# Nanobody edits at a helical surface of CutA

The nanobody covers a mostly helical surface of the divalent-cation tolerance protein CutA from Prosthecochloris, where nonpolar side chains and a glycine lie among arginines and acidic residues. All structures and outcomes here are computed, so every effect on binding is a prediction and none is a measurement.

Target sequence: MIERKDDICILQTTVPDESMAETITRAVLEDHLAACVHLSPVKSRYLWKGEISRDDELLLCMKTTMAAVDELERVIRGLHPYEVPEILVLPVAGGSEDYIAWVEGCISGRR

Starting binder: EVQLVESGGGVVQPGGSLRLSCVASRITLSGYVVAWYRQTPGNQRDWLATIISSGSTYYADSVKGRFTVSRDNAKNTVYLQMNSLRPEDTALYYCRDIDDDYWGQGTLVTVSS

Modelled complex:
Amino acid sequence: MIERKDDICILQTTVPDESMAETITRAVLEDHLAACVHLSPVKSRYLWKGEISRDDELLLCMKTTMAAVDELERVIRGLHPYEVPEILVLPVAGGSEDYIAWVEGCISGRR
Amino acid sequence: EVQLVESGGGVVQPGGSLRLSCVASRITLSGYVVAWYRQTPGNQRDWLATIISSGSTYYADSVKGRFTVSRDNAKNTVYLQMNSLRPEDTALYYCRDIDDDYWGQGTLVTVSS
């Protein structure tokens, strides 16, 4: 059964290398700001100074709650190597009941 | 107006130590995310160390084991203790209030042989 829940969200950011990914991942998991971090290699294309730039990066997708996401964002900005990092928050329309409870349990008590 | 003021920079021999201070006016840094960066001429600021709201600390690989960030809430101050300094640590050092996105003016550290 999919439970509708507006407390849960995914925070996305990209980092240039695995060393930064591991630092951010450890920080957010150890301080209970995210329940899970998915790491995916990505090939980025974007406009910069009138040209298409190309980078190889790592995408971090973090399962968290709306209550924790502001602190999560601050921690990521404090560790992130980019001056203007990609930080996007994706609302979660719903999920399996046990998984949502697990995410909330990982994070609760930190607030 | 919020201001961050770094101090404690100076000239030191290789292997020496310095403690930098970052003092805020008009805000309380307690519970804030505060980070230290350094910059050499012609380059971007490099991230060094961060103390987060919980008090946990994180470090760039280049300074891990040599630098320590800490916070003294009674003095509204964040410190960067720098040990085993090397000539490549010569730079302008900045603190940054991540919560409000303010930077200090910087304090110069010179490690000369």

Numbering runs sequentially along each chain, without an antibody scheme. Each variant is built on and compared with the template, meaning the best design so far.

## D99N

In CDR3, binder D99 rests against target R74 and forms a salt bridge with it. With D99N, predicted binding gets better, and the edit enters the template. N99 still lies against R74, without the bridge. The contacts do not explain the gain, though a neutral amide may cost less to withdraw from water.

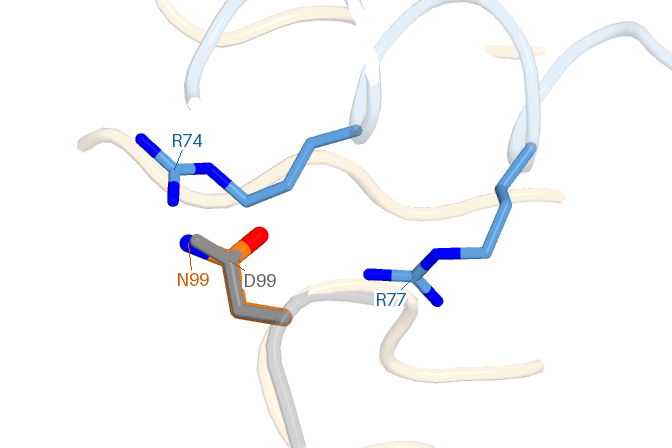
D99N beside target R74 and R77, with the old side chain gray, the new one orange and target residues blue. Dashes in these pictures mark polar contacts in a single prediction; some don't hold up in repeat predictions, and the text doesn't count them.

## R96N

Binder R96, also in CDR3, sits near the like charge of target R77. If the binder takes on R96N, its engagement will likely be severely impaired, so R96 stays. The variant has no reliable bound pose. Arginine may support the binder's own loop in a way that outweighs any repulsion.

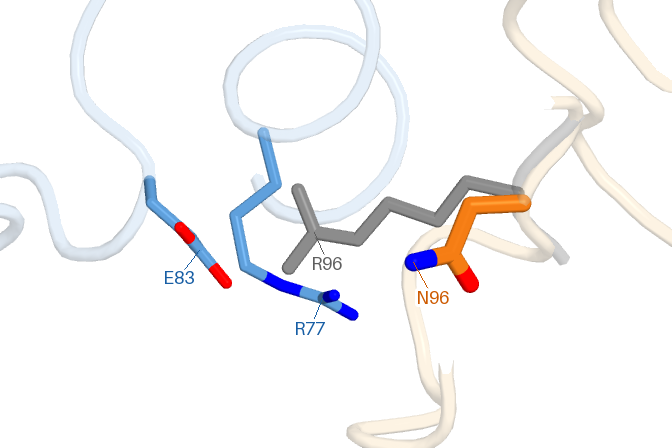
R96N overlaid on the template's pose, near target R77 and E83.

## V33I and I52L

Binder V33 in CDR1 touches target R74, and I52 in CDR2 touches target V75. The binder bearing V33I and I52L is predicted to engage more tightly than the template does, and both edits carry forward. I33 reaches V75 as well as R74, L52 retains V75, and binder Y58 gains a hydrogen bond to target E30. Fuller nonpolar packing is a plausible cause, but neither edit can be credited alone.

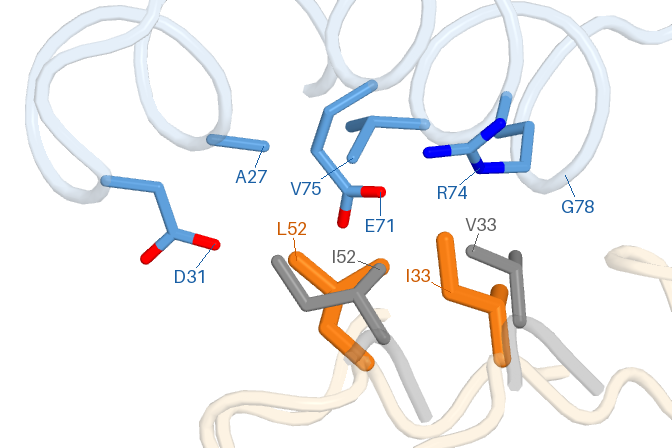
V33I and I52L with target residues including D31, R74 and V75.

## S53T and S54G

The binder's CDR2 serines S53 and S54 hydrogen-bond to target E71 and D31, respectively. When it comes to S53T with S54G, modelled binding gets worse, and the serines remain. T53 only grazes E71, G54 makes no lasting contact, and the bond from binder Y58 to target E30 disappears. Small hydroxyl side chains probably suit these carboxylates, though the two edits' effects cannot be separated.

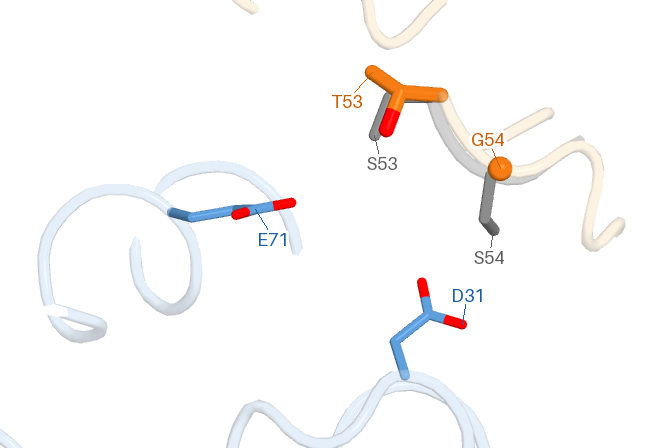
S53T and S54G beside target D31 and E71.

## Y58L

Binder Y58 in CDR2 lies against target T23, A27 and L79 and hydrogen-bonds to E30. With Y58L, engagement is expected to be greatly impaired, and the template is unchanged. No dependable pose emerges. Leucine is nonpolar, but may lack the reach and flat face this patch needs.

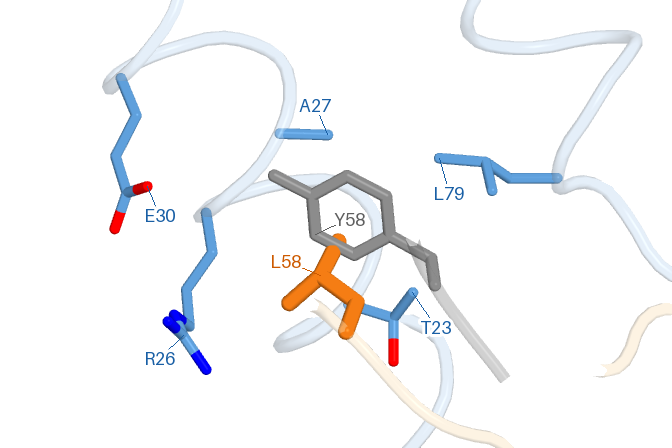
Y58L among target T23, R26, A27, E30 and L79.

## A35N and N99S

Binder A35 in CDR1 just brushes target G78, while N99 rests on target R74. The binder bearing A35N and N99S is predicted to engage far less tightly than the template, and neither edit is kept. Its placement is uncertain. Asparagine could crowd the space near G78, or serine could give up useful packing.

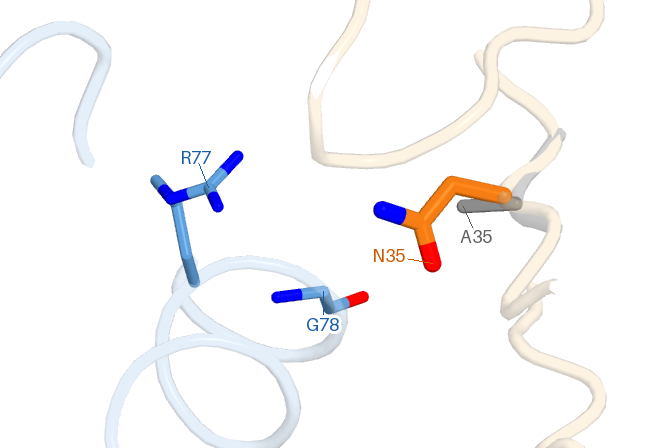
A35N overlaid on the template's pose, near target R77 and G78.

## Y58Q

This edit puts a flexible amide in place of the binder ring that meets target T23, A27, E30 and L79. Predicted binding gets much worse, so Y58 stays. The variant cannot be placed with confidence. Glutamine can form hydrogen bonds, but probably covers the nonpolar surface poorly.

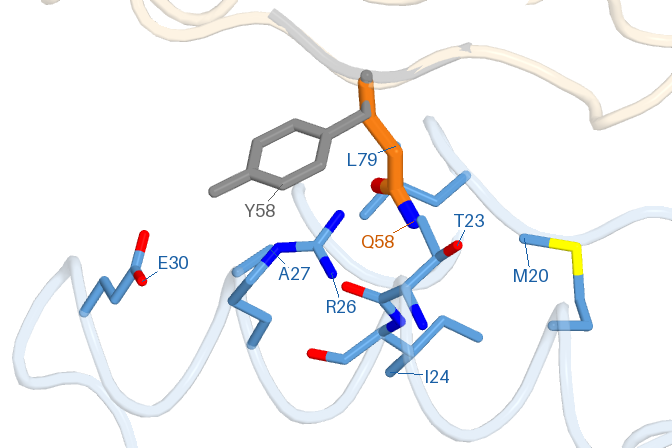
Y58Q overlaid on the template's pose, with target residues including T23, A27, E30 and L79.

## I33E and D101Q

Binder I33 contacts target R74 and V75, while D101 in CDR3 scarcely reaches target R77. If the binder takes on I33E and D101Q, engagement will likely be badly impaired, and both are dropped. No trustworthy pose results. Burying a charge beside V75 may cost more than attraction to R74 repays, although D101Q could also be responsible.

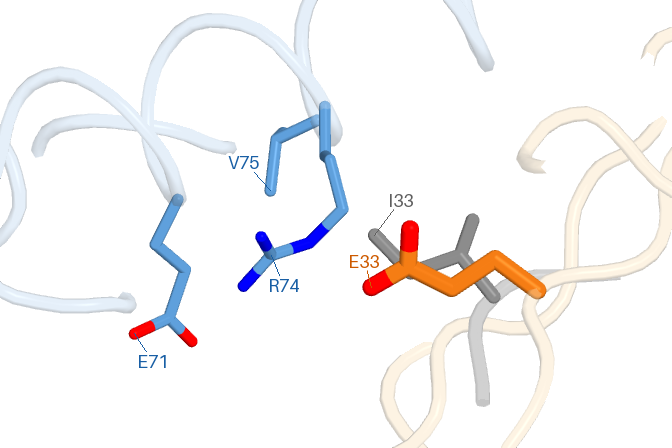
I33E beside target E71, R74 and V75.

## I98K

In CDR3, binder I98 nestles against target R74 and G78, and its backbone hydrogen-bonds to R77. The binder bearing I98K is expected to engage much less tightly than the template, which keeps I98. The modelled complex has no well-defined arrangement. Lysine presumably sacrifices branched packing while bringing positive charge toward the target's arginines.

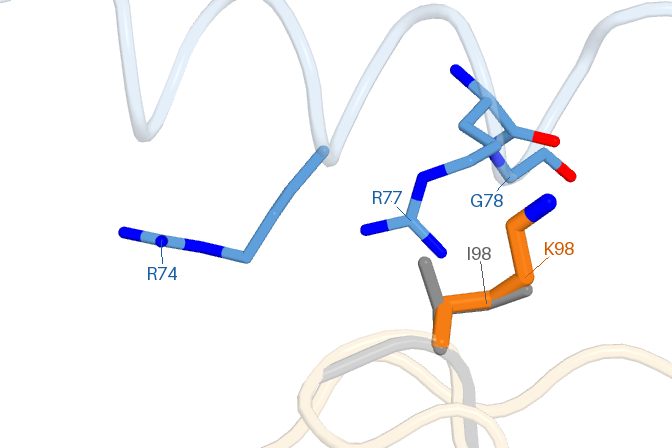
I98K overlaid on the template's pose, near target R74, R77 and G78.

## T50L

Binder T50 in CDR2 touches target G78 and L79 and hydrogen-bonds to the G78 backbone. With T50L, predicted binding stays about where it was, and the template stands. L50 contacts only L79. In the binder framework, Y37 replaces W47 in bonding to the G78 backbone. Binder W47 gains target T23 and binder L52 gains target D31, while binder Y58 leaves T23 and L79. These gains and losses may cancel.

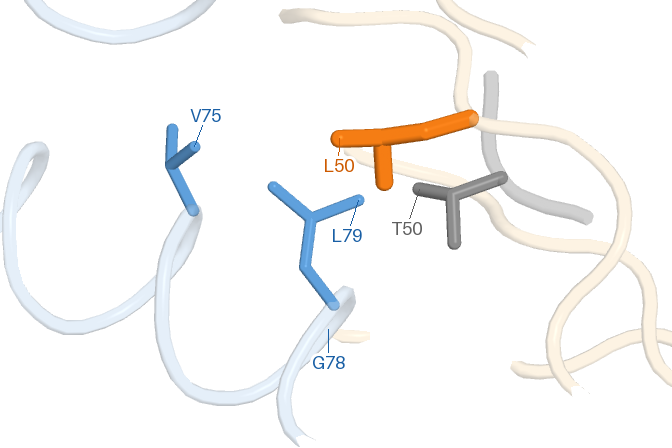
T50L beside target V75, G78 and L79.

## L52I and N99D

These edits restore the starting residues where binder L52 meets target V75 and binder N99 meets target R74. Engagement will likely be impaired, so neither reversal is adopted. I52 leaves V75 and only skims target D31. D99 regains its salt bridge, and the backbone of binder G31 bonds to R74. The added polar contacts apparently fail to make up for lost packing, though each edit's share is unknown.

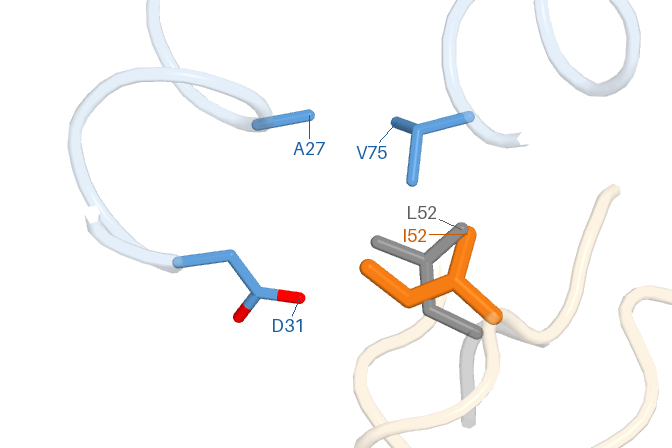
L52I beside target A27, D31 and V75.

## Y58N

Here a short amide replaces binder Y58, the partner of target T23, A27, E30 and L79. This variant is predicted to engage far less tightly than the template and is set aside. It yields no convincing pose. Asparagine is probably too small and polar to stand in for the ring.

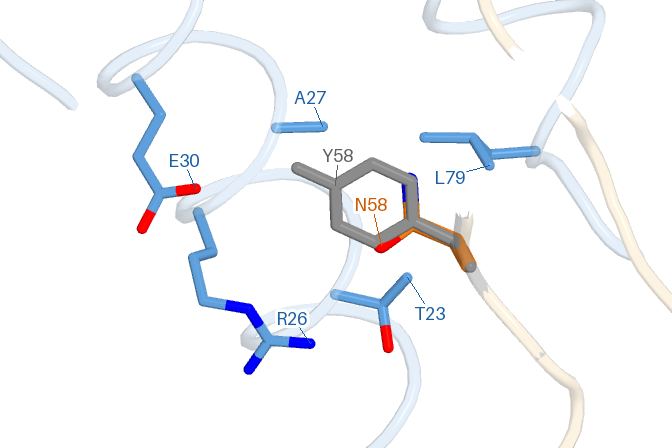
Y58N overlaid on the template's pose, among target T23, R26, A27, E30 and L79.

## L52Y and S54G

Binder L52 sits against target V75, and binder S54 bonds to target D31. When it comes to L52Y with S54G, computed binding gets much worse, and the template is retained. The bound arrangement is unresolved. Tyrosine may be too bulky here, while glycine removes a hydroxyl and may loosen CDR2. Neither is tested alone.

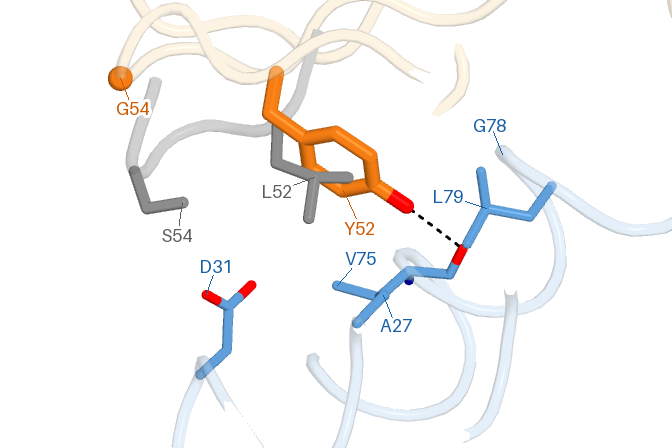
L52Y and S54G with target A27, D31, V75, G78 and L79.

## Y58F

Y58F removes the binder hydroxyl that bonds to target E30, leaving the ring that touches T23, A27 and L79. Engagement will likely be roughly preserved, and the template keeps tyrosine. F58 holds the same packing without the hydrogen bond. Set beside leucine, glutamine and asparagine, this suggests that the aromatic ring matters and the hydroxyl is dispensable.

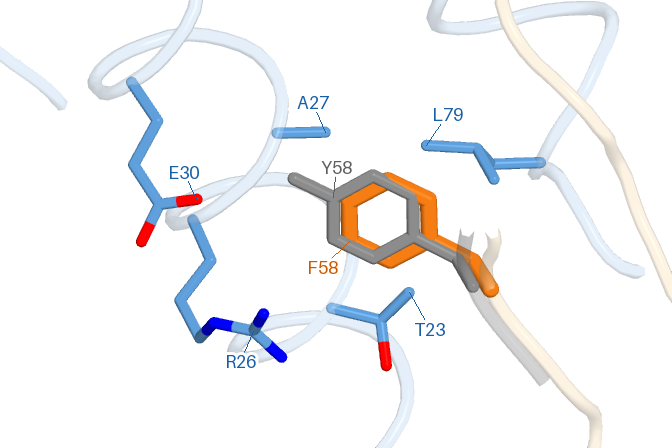
Y58F among target T23, R26, A27, E30 and L79.

## S53H

Binder S53 hydrogen-bonds to target E71. The binder bearing S53H is predicted to engage less tightly than the template, so serine stays. H53 keeps that bond and adds packing against E71, while binder Y58 loses its bond to target E30. Since Y58F tolerates that loss, the contacts do not readily explain the decline. The larger side chain may strain CDR2.

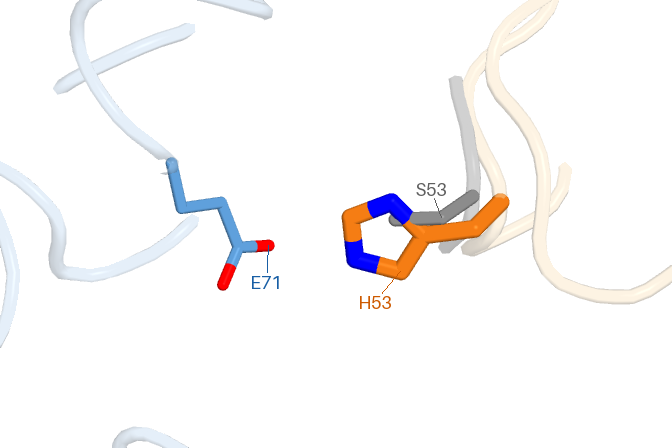
S53H beside target E71.

## T50I

Binder T50 lies against target G78 and L79 and bonds to the G78 backbone. With T50I, predicted binding gets better, and the edit joins the template. I50 loses the hydrogen bond but still touches both residues. Binder Y37 takes over the G78 backbone bond from W47, and the packing of W47, L52 and Y58 shifts as it does with T50L. Because leucine produces the same shifts without a gain, the advantage may come from isoleucine's threonine-like branching, which could preserve contact with G78.

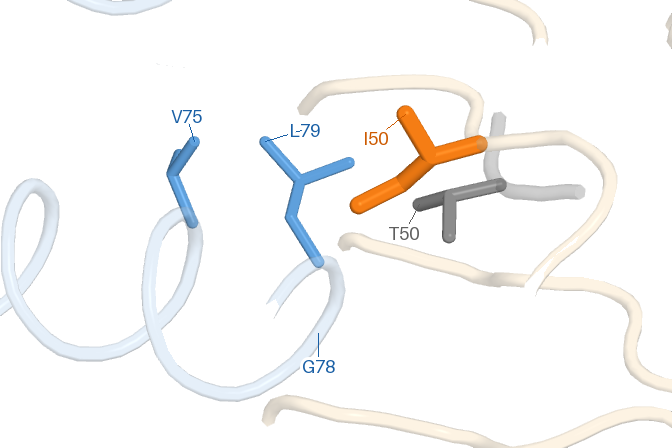
T50I beside target V75, G78 and L79.

## The resulting design

The best design carries V33I, T50I, I52L and D99N. Its predicted binding is far better than that of the starting binder, and its interface is modelled with confidence.

Final binder: EVQLVESGGGVVQPGGSLRLSCVASRITLSGYIVAWYRQTPGNQRDWLAIILSSGSTYYADSVKGRFTVSRDNAKNTVYLQMNSLRPEDTALYYCRDINDDYWGQGTLVTVSS

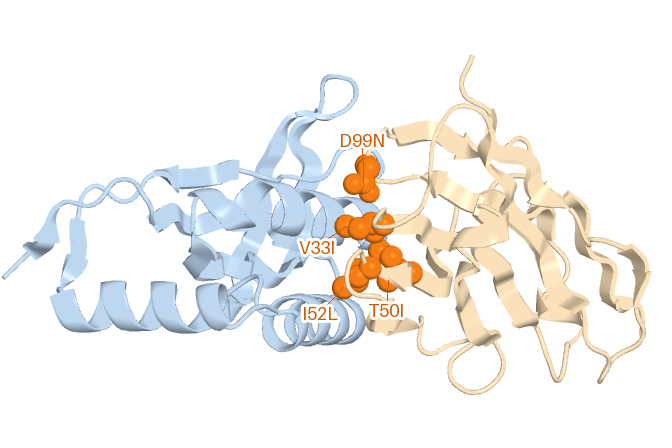
The whole final complex, with the target pale blue, the binder pale orange and side chains that differ from the start as orange spheres.

## What CutA wants from a binder

The predictions favor aliphatic side chains over target R74, V75, G78 and L79: isoleucine at binder positions 33, 50 and 98, and leucine at 52, with I33 and L52 supported only by paired edits. They also favor an aromatic ring, tyrosine or phenylalanine, at binder position 58 beside target A27.

Around this packing, the favored design uses binder S53 to bond with target E71, and binder S54 and S56 with target D31. The framework contributes too: binder W47 covers target M20, T23 and L79, while binder Y37 and D61 bond to the target G78 backbone and S19, respectively. Binder positions 37, 47, 56 and 61 remain untested.

Charge pairing alone is a poor guide, since the predictions prefer binder N99 to a salt-bridging aspartate, and binder R96 to asparagine despite nearby target R77. They argue against losing the ring at binder position 58, lysine at 98 and histidine at 53. Paired edits also suggest, less firmly, avoiding glutamate at 33, asparagine at 35, tyrosine at 52 and glycine at 54.